# Side-chain preferences at the surface of an acyl carrier protein

A serine, flanked by aspartate and leucine, marks the site examined here on an acyl carrier protein from *Actinocrinis* sp. In this family, that serine typically carries the phosphopantetheine arm.

Target sequence: MNARMLTLAPEQREAALREWLVHRLARYLGRLDIDPLVPLAEYGIDSLVALNLYGDVEEELGLPVDVTVVLDYPTVAALAEHLSQQADDSRAQSGTIAPGGTPPRDGRNSERSRP

Starting 65-residue minibinder: PSPSEEELKKIRKKLKKEARPALKKLYKAYRKYRKGKISYEEFMRVFEALDPIFRKYMRFFVEIQ

This is the structural model for those sequences.
Amino acid sequence: MNARMLTLAPEQREAALREWLVHRLARYLGRLDIDPLVPLAEYGIDSLVALNLYGDVEEELGLPVDVTVVLDYPTVAALAEHLSQQADDSRAQSGTIAPGGTPPRDGRNSERSRP
Amino acid sequence: PSPSEEELKKIRKKLKKEARPALKKLYKAYRKYRKGKISYEEFMRVFEALDPIFRKYMRFFVEIQ
Repeated sequence: MNARMLTLAPEQREAALREWLVHRLARYLGRLDIDPLVPLAEYGIDSLVALNLYGDVEEELGLPVDVTVVLDYPTVAALAEHLSQQADDSRAQSGTIAPGGTPPRDGRNSERSRP
Repeated sequence: PSPSEEELKKIRKKLKKEARPALKKLYKAYRKYRKGKISYEEFMRVFEALDPIFRKYMRFFVEIQ
């Protein structure tokens, strides 16, 4: 129930992360029915919920997370998918260095260099 | 058909742009507080100043969607 879920195959890891996140959020919010497909904003979360959650992710799972990810991945399902992918990247490169983060795809390679 | 659709997208992006650094500062203070490096009062000052920025974005997200 700790960092061992990060060694699972990707699909099993993502599902385990979803369950882990649901249980943590249920405790923080005092609810029994957190839906992984419902945006967290609909549950009325404040920043303390996000801080507790990401603190637990870093401390219990050992993932170096950017807490602002909560702004980009608004559901438990989306967050679990992101964290599962991040665990792969960390395992492949111990001490992952984020080189400025230009991974975005506009869906096309139609960028024009320069002005 | 609202003429403010582009304006709403602009406001959402602005609020998100403000919320991102606020969360970073909040998390930094939170970690220091949990490690005993700053007091509860010091953390609460940061929280009271910055949490409203986060909640403003979250409320706007819900009200638009």

All structures were modelled, and effects on binding were predicted from those models rather than measured. Each variant was compared with the baseline, the best design up to that point. Mutations always refer to the binder, which presented two helices to the target.

## 1. Positions 20, 24, 27 and 55

Arg20Lys, Lys24Arg, Tyr27Leu and Arg55Met together scored above the starting design and became the baseline. On the first helix, Lys20 kept the salt bridge to target Asp72, and the longer Arg24 gained one to target Asp66. Leu27 gave up tyrosine's hydrogen bonds but still packed against target Leu51, Tyr54 and Val67, suggesting that nonpolar contact sufficed there. Met55, on the second helix, remained against target Asp46.

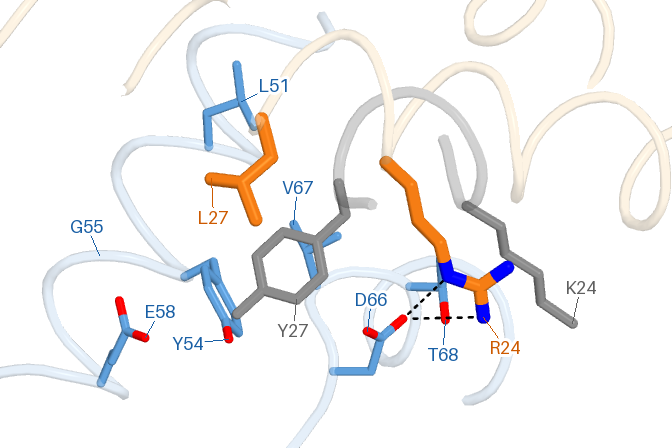
Tyr27Leu and Lys24Arg near target Leu51, Tyr54, Asp66 and Val67, with old side chains gray, new ones orange and target residues blue. Throughout, dashed lines are the polar contacts of just the one model drawn; the text follows the consensus of the predictions, so the two can differ.

## 2. Positions 30, 51 and 61

Tyr30Asp, Asp51Asn and Phe61Tyr were predicted to be beneficial and were carried forward. Asn51 preserved the hydrogen bonds to target Ser47, perhaps with less repulsion from neighbouring Asp46. Tyr61 added target Ala41 to its contacts with Pro39 and Pro74, while Asp30 lost target Leu48 and Asn52.

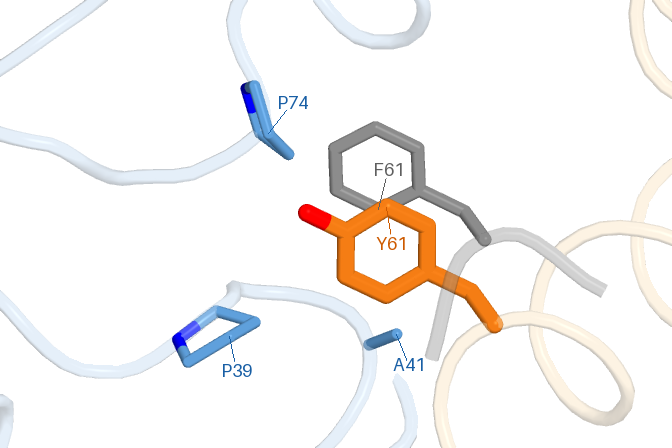
Phe61Tyr beside target Pro39, Ala41 and Pro74.

## 3. Positions 30, 54 and 58

Asp30Thr, Phe54Tyr and Met58Glu scored far below the baseline. Binder Phe54 had nestled among target Ile45, Asp46, Ser47, Ala50 and Leu71; tyrosine reached only Val70 and Leu71. Binder Glu58 lost target Ile45, and the binder shifted, breaking the salt bridges of Lys20 and Arg24. Added polarity may have been costly on this largely nonpolar patch.

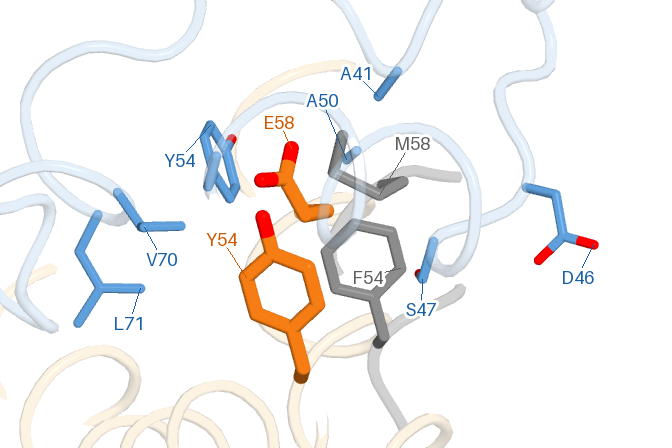
Phe54Tyr and Met58Glu with target Ala41, Ser47, Val70 and Leu71.

## 4. Positions 20, 23, 43 and 54

Lys20Arg, Leu23Glu, Phe43Leu and Phe54Leu were expected to reduce affinity sharply. No reliable binding arrangement emerged. Plausible causes included a charge where Leu23 had met target Val67, and the loss of both aromatic rings.

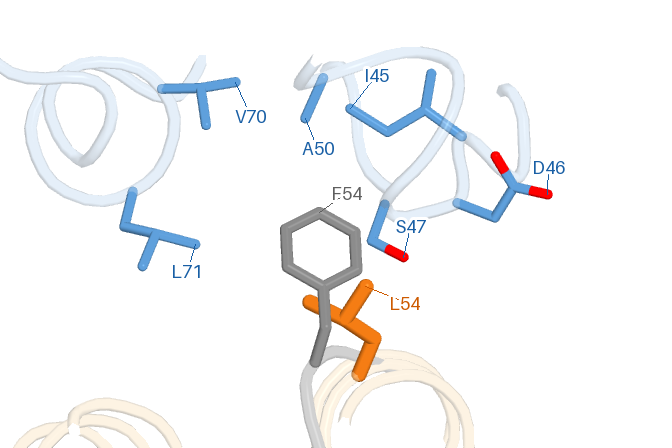
Phe54Leu, overlaid on the baseline pose, near target Ile45, Ala50 and Leu71.

## 5. Positions 47, 57, 58 and 61

Phe47Gln, Tyr57Trp, Met58Val and Tyr61Val were predicted to be deleterious. Gln47 gained a hydrogen bond to target Ser47, and Trp57 reached target Pro74. However, the short valines at 58 and 61 lost target Ile45 and Pro74 respectively, which may have outweighed those gains.

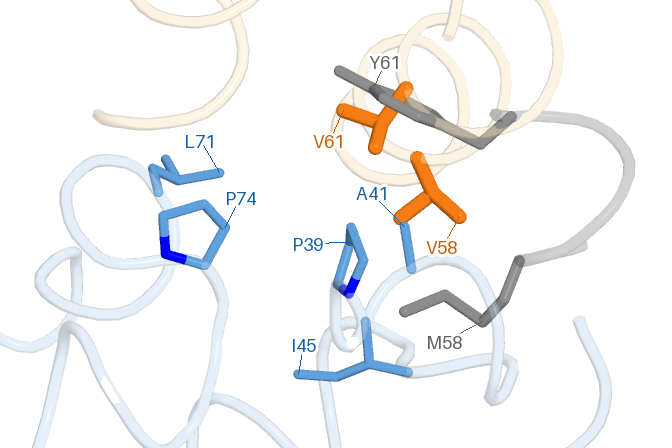
Tyr61Val and Met58Val facing target Pro39, Ala41, Ile45 and Pro74.

## 6. Positions 23, 24, 26 and 34

With Leu23His, Arg24Phe, Leu26Phe and Arg34Phe, the design scored well below the baseline, and its placement became uncertain. Phenylalanine could not replace Arg24's salt bridge to target Asp66, and histidine probably suited target Val67 less well than leucine had.

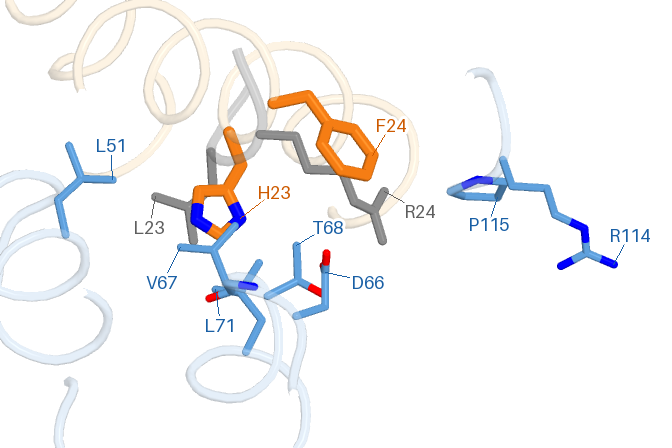
Leu23His and Arg24Phe, superimposed on the baseline pose, near target Asp66, Val67 and Thr68.

## 7. Positions 19, 43, 47 and 51

A large drop in affinity was expected from Ala19Val, Phe43Leu, Phe47Met and Asn51His. Both phenylalanines had rested on target Leu48; Leu43 lost steady contact and Met47 only grazed it. His51 lacked the hydrogen bonds to target Ser47. Val19's firmer contact with target Leu71 apparently could not compensate.

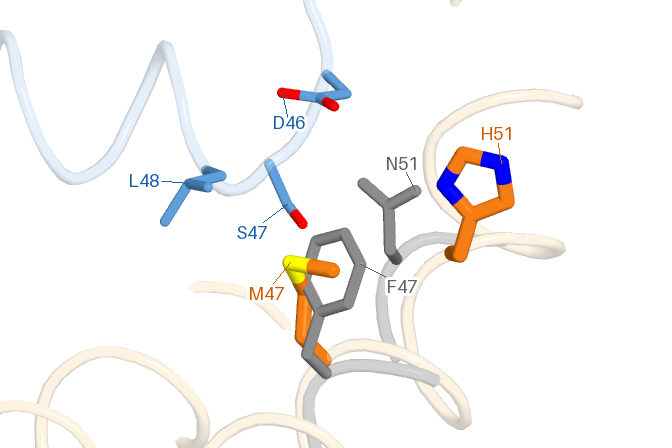
Phe47Met and Asn51His by target Asp46, Ser47 and Leu48, with the old binder overlaid on the new pose.

## 8. Positions 5, 14, 27 and 64

Glu5Lys, Lys14Ile, Leu27Ala and Ile64Val scored below the baseline. Only position 27 touched the target steadily, making it the likeliest cause. Alanine's methyl group retained target Val67 but no longer reached Leu51 or Tyr54.

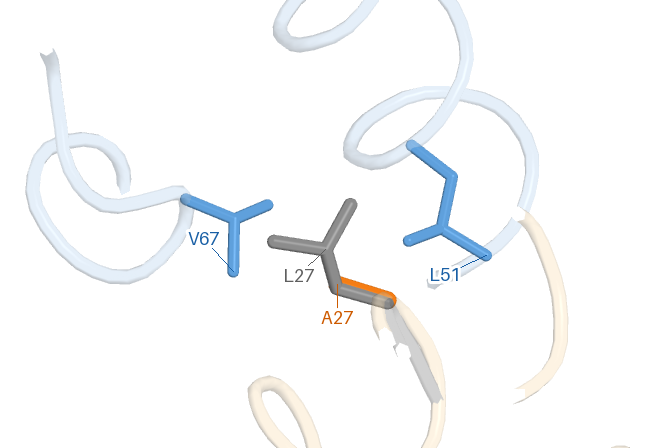
Leu27Ala near target Leu51 and Val67, with the old binder fitted to the new pose.

## 9. Positions 23, 27, 55 and 65

Leu23Lys, Leu27Arg, Met55Leu and Gln65Lys were predicted to be strongly deleterious. The complex could not be modelled with confidence. Both original leucines had covered target Val67, and burying positive charges there would probably be unfavourable, despite the acidic residues nearby.

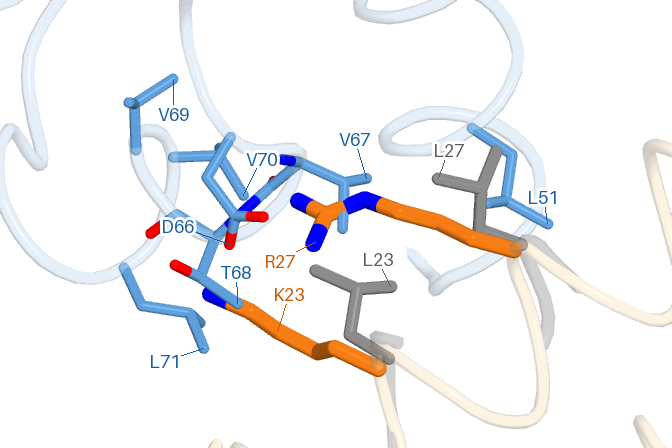
Leu23Lys and Leu27Arg, placed on the baseline pose, beside target Leu51, Asp66 and Val67.

## 10. Positions 24, 47 and 54

The combination of Arg24Tyr, Phe47Thr and Phe54His scored far below the baseline. No dependable pose was found. The mutations removed the charge paired with target Asp66 and a ring covering target Leu48, and put a smaller, polar ring opposite target Ile45 and Ala50. Any of these could have contributed.

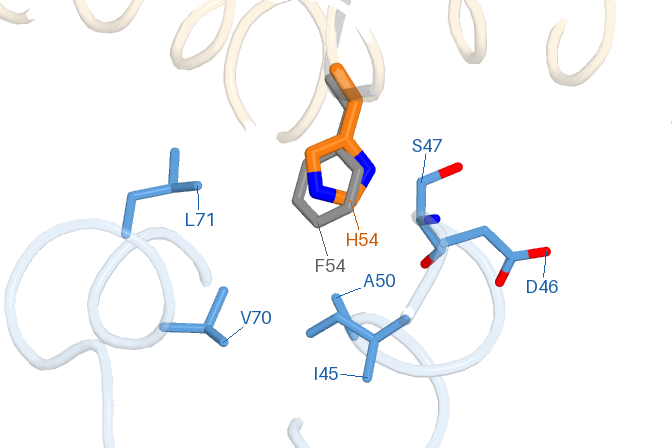
Phe54His, overlaid on the baseline pose, among target Ile45, Ala50 and Leu71.

## 11. Positions 10, 30, 34 and 58

Lys10Arg, Asp30Leu, Arg34Lys and Met58Ser were expected to reduce affinity. Leu30 still met target Leu51, and positions 10 and 34 had little or no contact. The clearest loss was at 58, where serine merely brushed target Ala41 and lacked methionine's reach to Ile45.

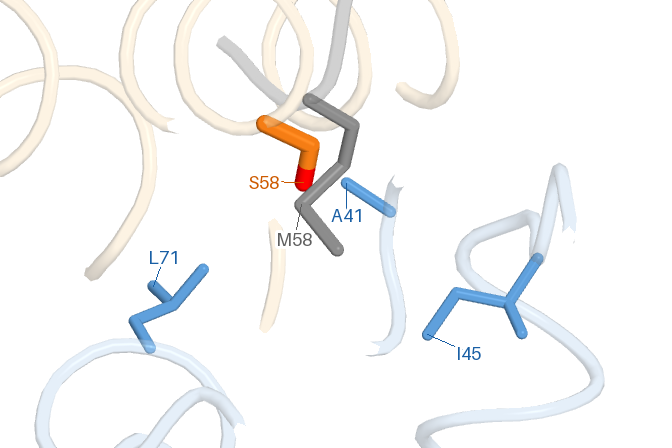
Met58Ser opposite target Ala41, Ile45 and Leu71.

## 12. Positions 27, 51 and 54

Leu27Val, Asn51Ser and Phe54Ile were predicted to be highly deleterious. Val27 kept leucine's partners, whereas Ser51 lost the hydrogen bond to the backbone of target Ser47. Ile54 abandoned nearly all of phenylalanine's packing, suggesting that hydrophobicity without the ring's size and shape was insufficient.

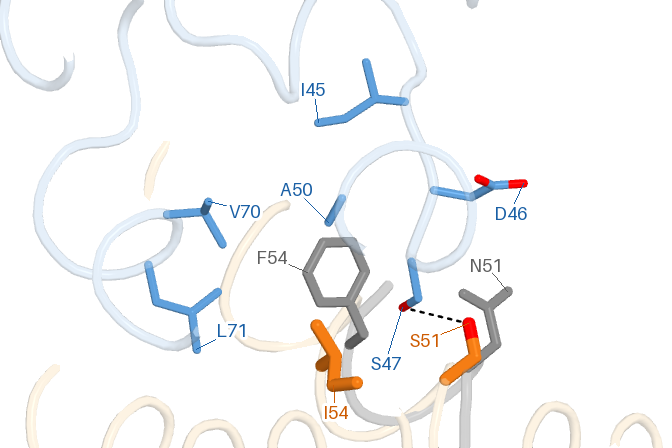
Phe54Ile and Asn51Ser near target Ile45, Ser47, Ala50 and Leu71.

## 13. Positions 23, 54, 55 and 57

Leu23Pro, Phe54Ile, Met55Arg and Tyr57Lys were expected to reduce affinity greatly. The binder had no well-defined position. Proline may have distorted the first helix, while the second lost the rings at 54 and 57 that had lain against target Leu71.

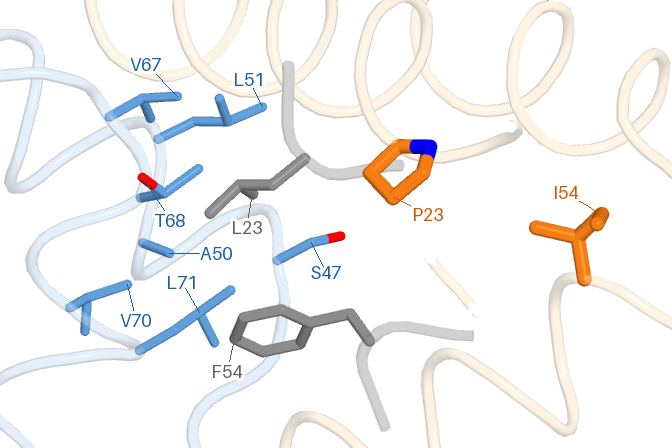
Phe54Ile and Leu23Pro, superimposed on the baseline pose, near target Ala50, Val67 and Leu71.

## 14. Positions 23, 58, 61 and 62

Leu23Glu, Met58Trp, Tyr61Met and Val62Met scored far below the baseline. Again, no trustworthy arrangement emerged. Glutamate was probably a poor partner for target Val67, although the other mutations also altered the packing around target Ala41.

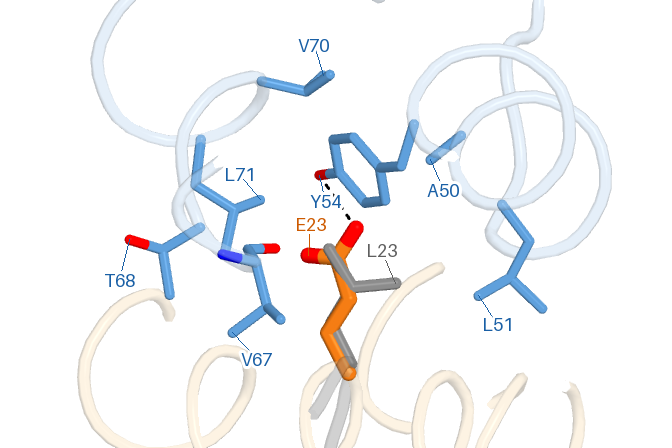
Leu23Glu with target Ala50, Leu51, Val67 and Leu71.

## 15. Positions 21, 46, 49 and 63

Pro21Lys, Val46Ala, Ala49Glu and Glu63Met were expected to enhance affinity and formed the new baseline. None touched the target steadily, so direct contacts did not explain the result. Removing proline may have regularised the first helix, where Leu23 gained target Ser47 and Ala50, and Leu26 gained Ser47. Binder Arg31's salt bridge to target Glu58 and Tyr61's contact with target Ala41 were lost.

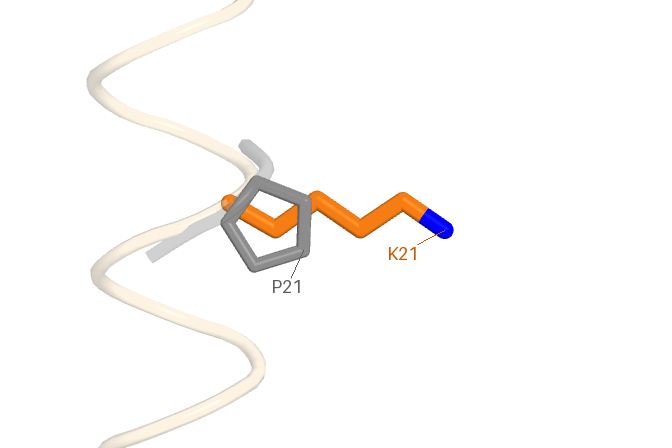
Pro21Lys, with the old binder overlaid on the new pose and no target residue close enough to draw.

## 16. Positions 19, 34 and 43

Ala19Leu, Arg34Ala and Phe43Tyr scored far below this baseline. Leu19 packed against target Leu71, and Ala34 removed a positive charge near target Arg105. However, Tyr43 left target Leu48 for Arg114 in the C-terminal tail, and Phe54 lost target Ile45, Ala50 and Leu71. New contacts with the tail apparently did not replace this central packing.

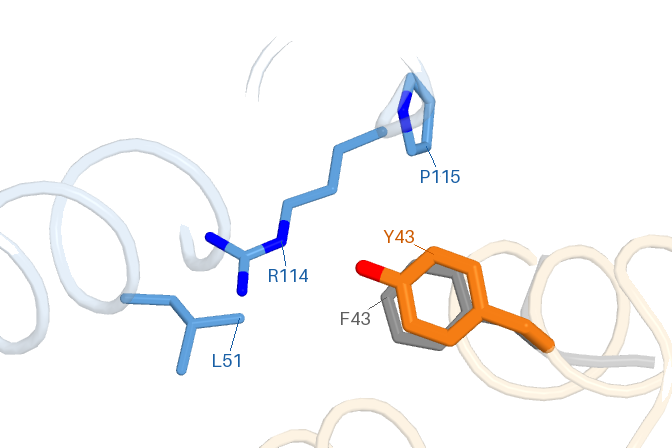
Phe43Tyr near target Leu51, Arg114 and Pro115, with the old binder fitted to the new pose.

## What the predictions favoured

Variant 15, which incorporated the mutations of variants 1 and 2, was the best overall. It scored far above the starting design and had a confidently modelled interface.

Final sequence: PSPSEEELKKIRKKLKKEAKKALRKLLKADRKYRKGKISYEEFMRAFEELNPIFMKYMRFYVMIQ

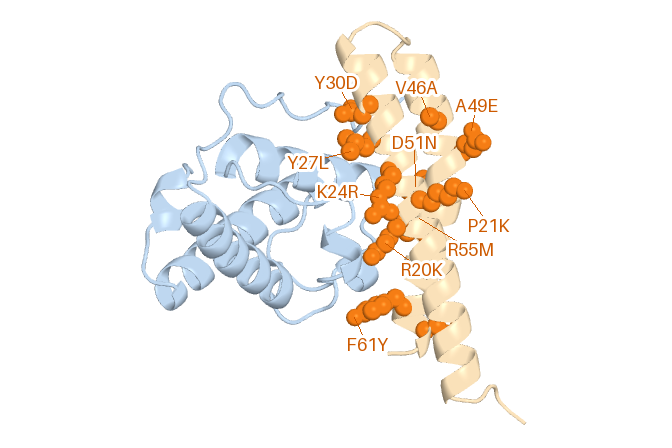
The final complex, with the target pale blue, the binder pale orange and side chains differing from the start shown as orange spheres.

Because mutations came in groups, individual preferences remain inferences. The predictions favoured a nonpolar centre, with binder Phe54 among target Ile45, Ala50 and Leu71, and leucines at 23 and 27 over target Val67 and its neighbours. Around it, they favoured phenylalanines at 43 and 47 on target Leu48, methionine at 58 reaching target Ile45, and an aromatic ring at 61 between target Pro39 and Pro74.

The preferred polar contacts were a neutral hydrogen-bonding side chain, Asn51, at target Ser47, and basic residues at 16, 20 and 24 facing target Asp72 and Asp66. The changes to avoid were polar residues or proline at 23, any tested replacement of Phe54 or Phe43, and shortened side chains at 27 and 58.